Biochemist: A histidine sits amid the helices of this site, in the endonuclease NucS domain-containing protein from Pseudomonas, and we have a minibinder against it.

Target: MNKLESKIRDYLSDNLELIEKGLMLIKKEFPLENSHGAGGSIDILAKDKLGHYVVIEIKRSDQVARAALHELTKYTALLRSTKGIRRENIRTILLSTTWHELRVPFQEYCRVCEVPSEGFLITADANGRVSNVEPIVPSISSKPLCISRQQSIFFFTDLKK

Starting binder: SEYEHFVEVLIATYMFDFSEKDKEEFREIVRELLEKSGGENLFDKIEELAEEFVERKRKENAQ

Predicted structure:
Amino acid sequence: MNKLESKIRDYLSDNLELIEKGLMLIKKEFPLENSHGAGGSIDILAKDKLGHYVVIEIKRSDQVARAALHELTKYTALLRSTKGIRRENIRTILLSTTWHELRVPFQEYCRVCEVPSEGFLITADANGRVSNVEPIVPSISSKPLCISRQQSIFFFTDLKK
Amino acid sequence: SEYEHFVEVLIATYMFDFSEKDKEEFREIVRELLEKSGGENLFDKIEELAEEFVERKRKENAQ
Repeated sequence: MNKLESKIRDYLSDNLELIEKGLMLIKKEFPLENSHGAGGSIDILAKDKLGHYVVIEIKRSDQVARAALHELTKYTALLRSTKGIRRENIRTILLSTTWHELRVPFQEYCRVCEVPSEGFLITADANGRVSNVEPIVPSISSKPLCISRQQSIFFFTDLKK
Repeated sequence: SEYEHFVEVLIATYMFDFSEKDKEEFREIVRELLEKSGGENLFDKIEELAEEFVERKRKENAQ
């Protein structure tokens, strides 16, 4: 079922520095319930050195890619409404073993989300041990953006390598 | 509201290639739900409406 996902979650919760130095675990499978018993649970809730709450979701390669994005939005909303955490103190991280079908929806999600969001490609074995965590760099949109010239130059030089 | 933002995330991630007319149609469907409902936990209902809406529009376009 979701056994590999659970193993990855367990491994990463004990090794949060693979994701970001200074992350401190608050809870695995952090429950978010309302008065009607509906809600869900956050895979990993952590706190960074600046005191931000970091909502971390993990997806295995065979899941429908888009579900994680609205889950992160729902969990952000529930943290604000049920725990009184301010939006400015929340950020989200999406970890997935594949990104083929997730890249476009994630790019669109990042355009509309109200909290900082990061994506990472993870490499895990069948026992859920994670050997690599790489950031996902969103594709540059064909539409003009207010990007600094330094960022544009850096992007082109990376492509020539 | 939080529900309105959730609607925009669903549109961006599931309906980004829909026409603006269809996107506004979905927003209106959810507005009607919000006006009729005073209850909590509307996230699941809105998600269900989005799934039904996308399925319906894809069937209409296939015909």

How do they meet?

Structural biologist: Every structure and binding effect here is a prediction, with no measurement behind it. The binder's first and third helices meet the target around that histidine, His70. Residues numbered above 63 are always the target's; lower ones are the binder's unless I say otherwise.

Biochemist: What about Ala12 to Pro in the first helix, with Asn41 to Ser in a loop?

Structural biologist: Predicted affinity falls sharply. Ala12 lies against Glu108 and Val112, and Asn41 against the target's Asn34, but this candidate has no reliable placement. Proline may disrupt the helix, though the changes aren't separated.

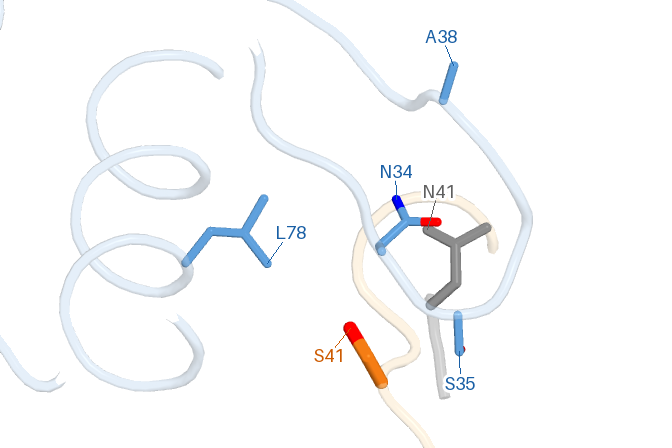
Asn41 to Ser near the target's Asn34 and Ser35, with the old side chain gray, the new one orange and target residues blue. Each close-up shows one of several predicted models, with close polar atoms joined by dashes; the discussion ignores those that don't recur across predictions.

Biochemist: And Phe16 to Leu with Phe43 to Leu?

Structural biologist: A large fall in predicted affinity, with no trustworthy pose. Phe16, in a loop, covers Val104 and Glu108; Phe43, in the third helix, covers Lys74, Ala77 and Leu78. Leucine may lack the breadth of those rings.

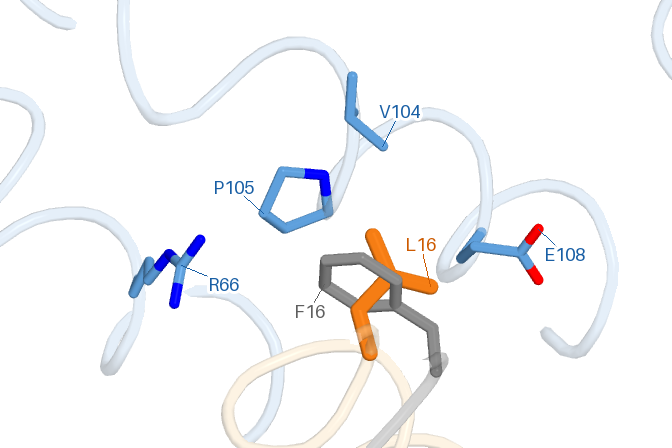
Phe16 to Leu beside the target's Val104 and Glu108.

Biochemist: Leu10 to Met and Thr13 to Ser, both in the first helix?

Structural biologist: Predicted affinity falls, and the docking becomes uncertain. Leu10 touches His70, while Thr13 nestles among Leu69, Pro105 and Tyr109 and makes a backbone hydrogen bond to Arg66. Losing threonine's methyl could matter, as could methionine's flexibility.

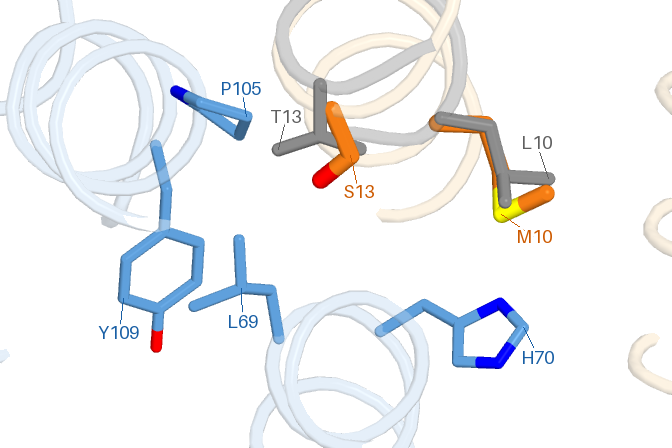
Thr13 to Ser and Leu10 to Met near the target's Leu69, His70 and Tyr109.

Biochemist: How does Tyr14 to Thr fare, with Glu40 to Ser?

Structural biologist: Predicted affinity holds about level. Thr14 keeps tyrosine's contact with Arg66 but loses its hydrogen bonds to His70 and the Ala67 backbone. Thr13 gains one to His70, perhaps compensating. Either residue at 40 only grazes the target's His36.

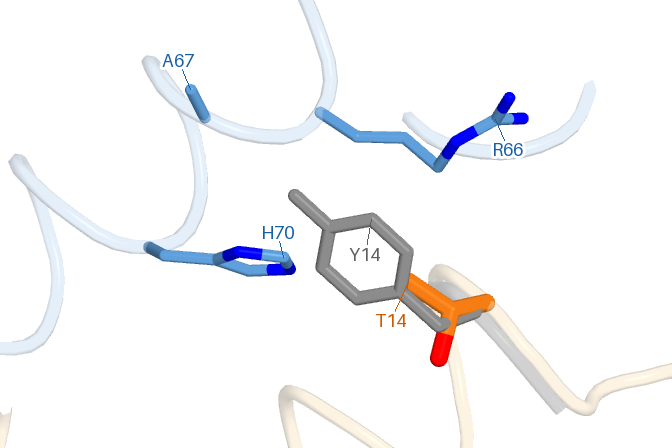
Tyr14 to Thr beside the target's Arg66, Ala67 and His70.

Biochemist: Val9 to Ile with Glu40 to Lys?

Structural biologist: Here predicted affinity falls steeply, and no dependable pose emerges. Val9, in the first helix, fits against His70, Thr73 and Tyr109, where an extra carbon may crowd it. The charge reversal at 40 could also contribute.

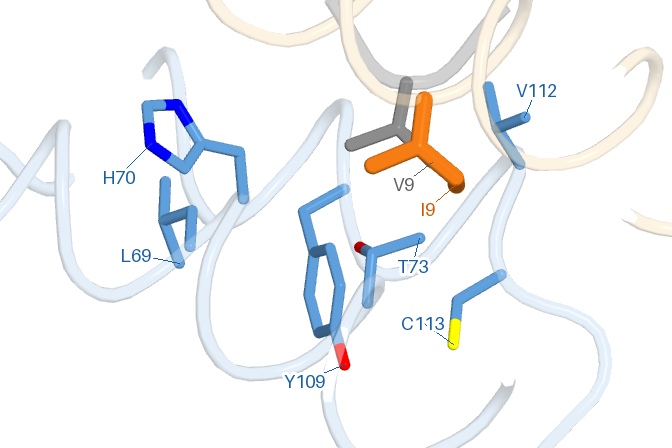
Val9 to Ile among the target's His70, Thr73 and Tyr109.

Biochemist: Suppose Phe43 to Leu comes with Glu47 to Arg.

Structural biologist: Predicted affinity falls a long way, leaving the placement unclear. Glu47, in the third helix, hydrogen-bonds to His70, and arginine would bring positive charge near Lys74. Both candidates with Leu43 fare badly, but neither isolates it.

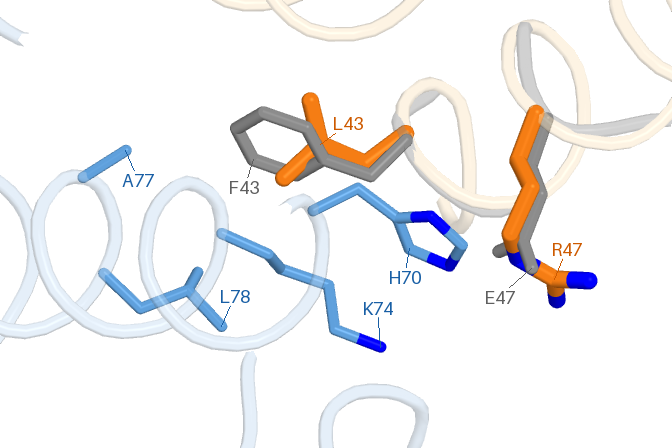
Glu47 to Arg and Phe43 to Leu, laid onto the earlier pose, near the target's His70 and Lys74.

Biochemist: Phe16 to Tyr alone?

Structural biologist: Predicted affinity rises, making this the current lead. The ring still covers Val104 and Glu108, and its hydroxyl may suit that partly polar patch. Asn41 gains contact with the target's His36, while Phe43 loses Ala77 and Leu78. The contacts don't clearly explain the gain.

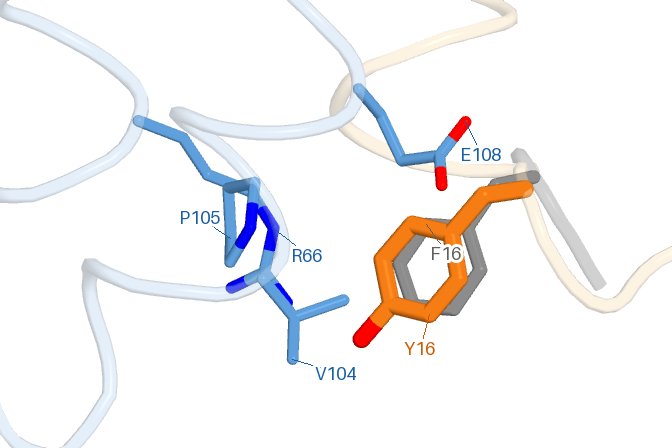
Phe16 to Tyr beside the target's Val104 and Glu108.

Biochemist: On that lead, Glu2 to Lys, near the amino terminus?

Structural biologist: There's little change in predicted affinity, so the lead stays. Lysine still touches Ala77 but gives up the salt bridge Glu2 makes to Arg80 in this lead. Phe43 regains Ala77 and Leu78, and Asn41 loses the target's His36. The bridge seems dispensable.

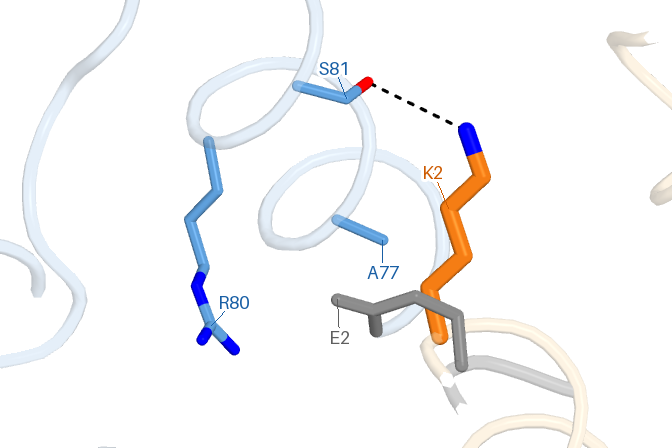
Glu2 to Lys near the target's Ala77 and Arg80.

Biochemist: His5 to Tyr together with Tyr16 to Lys?

Structural biologist: The fall in predicted affinity is large, and the pose unreliable. His5, in the first helix, rests on Cys113 and Glu114, where tyrosine may be too bulky. Lys16 also removes the ring over Val104, so either could be responsible.

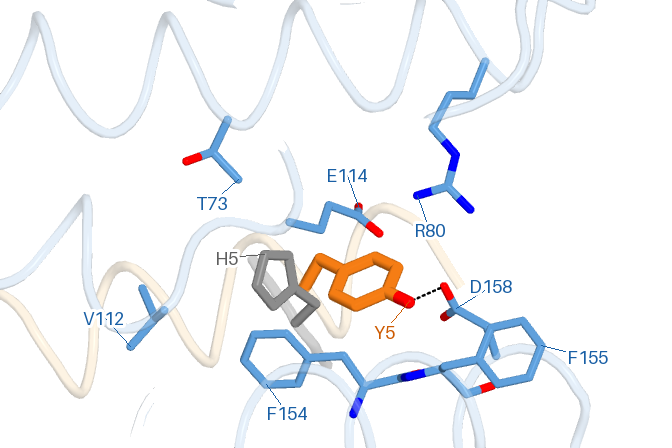
His5 to Tyr near the target's Val112 and Glu114.

Biochemist: Glu2 to Asp with Asn41 to Ser?

Structural biologist: Predicted affinity hardly moves. Asp2 keeps the Ala77 contact and Arg80 bridge, but approaches the like-charged Glu114. Ser41 only brushes the target's loop, losing asparagine's hydrogen bond to the backbone of its His36. Serine's tolerance here points to proline as the earlier problem.

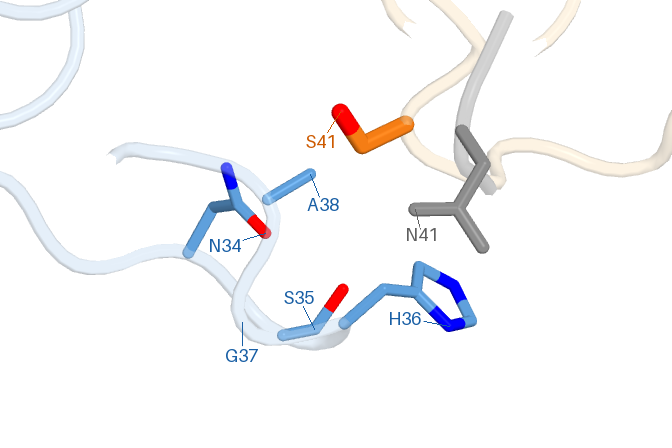
Asn41 to Ser beside the target's Asn34, His36 and Ala38.

Biochemist: What of Phe6 to Ser with Glu47 to Ser?

Structural biologist: Predicted affinity rises sharply, and this becomes the current lead. Phe6, in the first helix, lay across His70, Thr73 and Lys74; Ser6 hydrogen-bonds to His70 instead. Ser47 still touches His70, without glutamate's hydrogen bond or its bridge to Lys74. Phe43 gains His70 and Ala77, and Thr13 gains Pro105, while Glu2 leaves Ala77 and Tyr14 leaves His70. Smaller side chains may let the helices seat better, though neither change earns the credit alone.

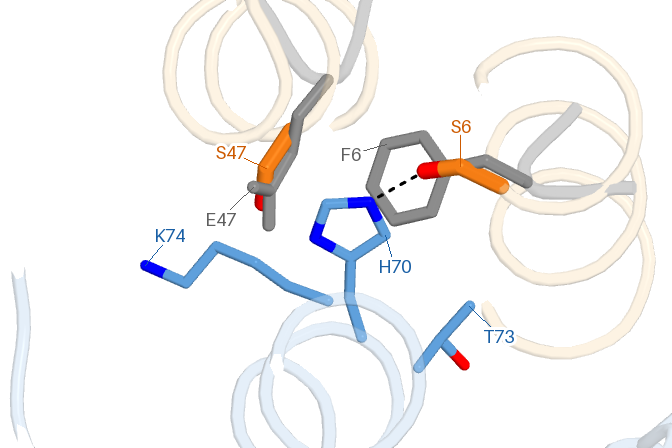
Phe6 to Ser and Glu47 to Ser around the target's His70, Thr73 and Lys74.

Biochemist: From there, Thr13 to Val and Tyr14 to Ser?

Structural biologist: Predicted affinity falls. Val13 keeps Leu69 and Tyr109 but trades Pro105 for Arg66, which Ser14 scarcely reaches. The binder shifts, bringing Val9 onto Val112 and Glu40 onto the target's His36, and taking Phe43 off His70. Either the lost hydroxyl at 13 or the lost bulk at 14 might explain it.

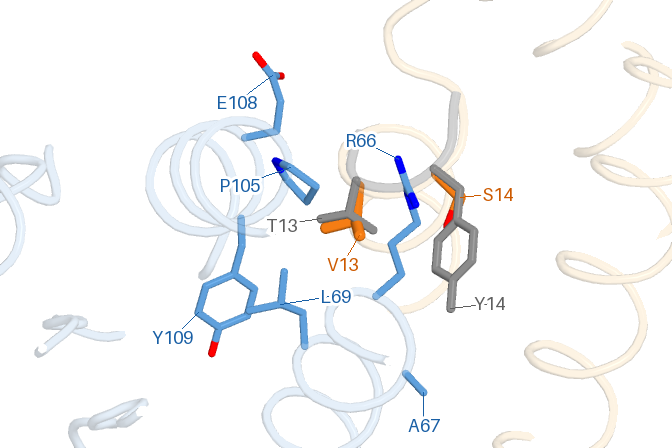
Thr13 to Val and Tyr14 to Ser near the target's Arg66, Leu69 and Pro105.

Biochemist: His5 to Asn?

Structural biologist: Predicted affinity is essentially unchanged. Asparagine stays against Glu114 and lets go of Cys113, so the ring appears unnecessary. His5 remains in the lead.

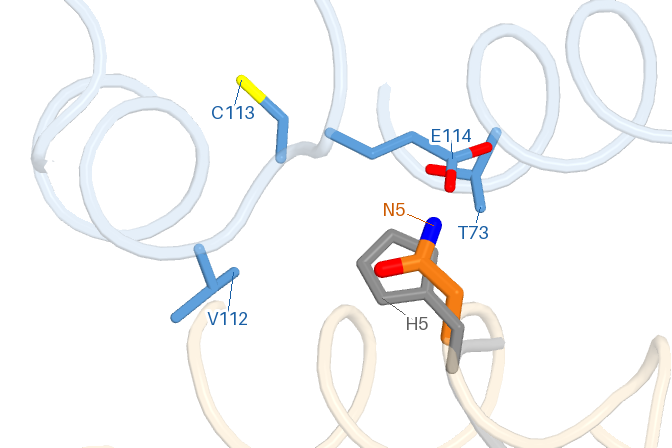
His5 to Asn beside the target's Cys113 and Glu114.

Biochemist: Ala12 to Leu?

Structural biologist: That brings a steep fall in predicted affinity, with no credible docking. Alanine's methyl sits against Glu108 and Val112. Leucine suits a helix well, so lack of room is the likelier cause.

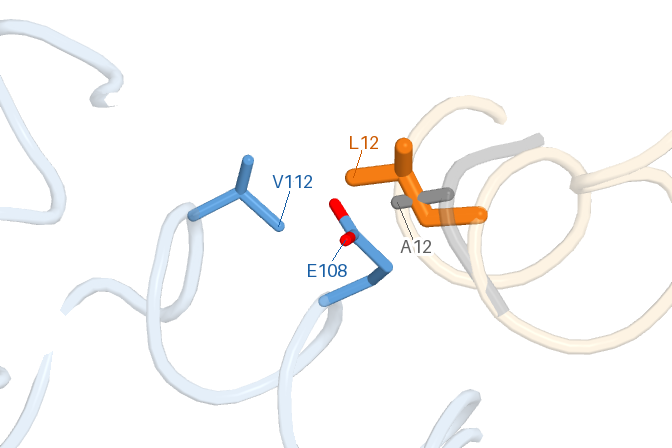
Ala12 to Leu facing the target's Glu108 and Val112.

Biochemist: Glu2 to Ile with His5 to Gln?

Structural biologist: Predicted affinity rises, and both pass into the current lead. Gln5 keeps the Glu114 contact and adds hydrogen bonds to the backbone of Val112 and Glu114. Ile2 just skims Ala77 and Ser81, where Glu2 had no steady contact left. Glutamine looks the likelier contributor, but isn't isolated here.

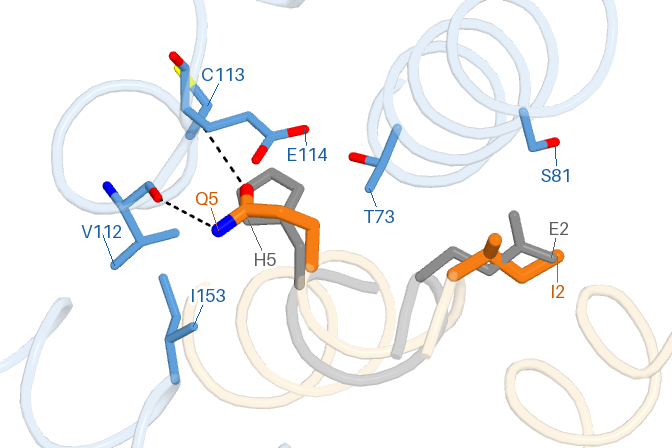
His5 to Gln and Glu2 to Ile near the target's Ser81, Val112 and Glu114, with the old binder laid onto the new pose.

Biochemist: Glu4 to Arg and Asp44 to Glu, in the first and third helices?

Structural biologist: Predicted affinity stays about the same, as does the lead. Arg4 bridges to Glu114, where Glu4 had no lasting partner, and Glu44 preserves aspartate's bridge to Lys74. Ser47 loses His70, and Gly39 its backbone hydrogen bond to the target's His36, possibly offsetting any gain.

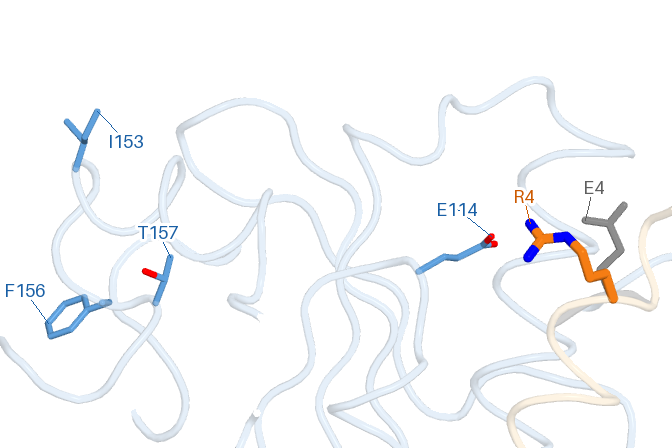
Glu4 to Arg near the target's Glu114.

Biochemist: Val9 to Leu with Gly39 to Tyr?

Structural biologist: Predicted affinity falls heavily, and the binder can't be placed with confidence. Leucine may overfill valine's space against Thr73 and Tyr109. Tyrosine could also strain the loop where flexible Gly39 bonds to the target's His36.

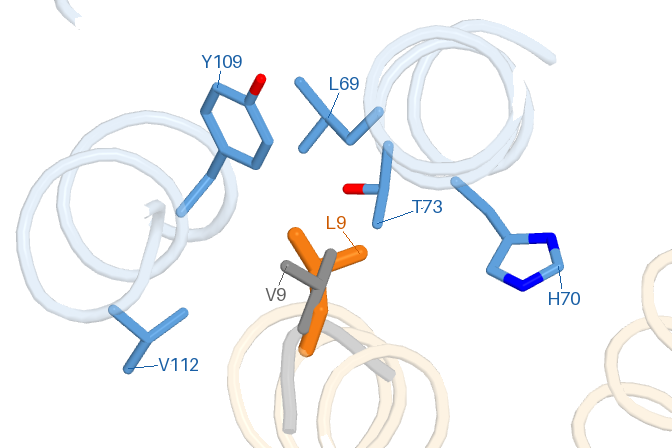
Val9 to Leu beside the target's Thr73 and Tyr109.

Biochemist: Gln5 to Val?

Structural biologist: Predicted affinity falls. Valine touches Thr73 and Glu114, but its side chain cannot hydrogen-bond to the backbone of Val112 and Glu114. That suggests glutamine's amide matters.

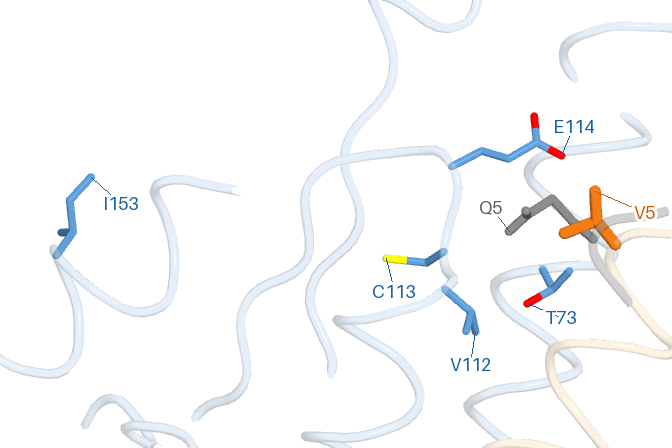
Gln5 to Val near the target's Thr73, Val112 and Glu114.

Biochemist: Which design comes out best overall?

Structural biologist: The one carrying Ile2, Gln5, Ser6, Tyr16 and Ser47. Its predicted affinity is far above the starting design's, and its interface is modelled with confidence.

Final binder: SIYEQSVEVLIATYMYDFSEKDKEEFREIVRELLEKSGGENLFDKISELAEEFVERKRKENAQ

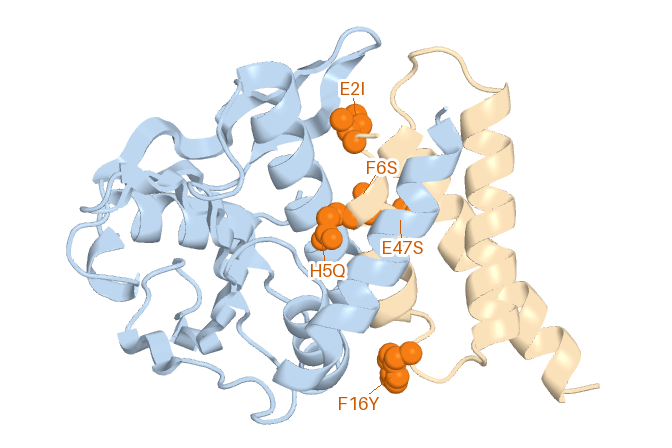
The final complex, with the target pale blue, the binder pale orange and side chains that differ from the start as orange spheres.

Biochemist: So what does this target want?

Structural biologist: Around His70, the predictions favor small polar residues at 6 and 47, taken together, alongside Leu10 and Phe43. They favor a compact face on the first helix: Val9 against Thr73 and Tyr109, Ala12 against Glu108 and Val112, and Thr13 against Leu69, Pro105 and Tyr109. Position 5 prefers a polar side chain, best a glutamine reaching the target's backbone, and 16 a tyrosine over Val104. Tyr14 covers Arg66, Gly39 meets the target's His36, and either acid at 44 pairs with Lys74. Positions 2, 4 and 41 look tolerant.

The clearest things to avoid are bulk at 12 and valine at 5. Enlarging 9, replacing Thr13 and removing the ring at 16 or 43 also look unfavorable, though that evidence comes only from paired changes.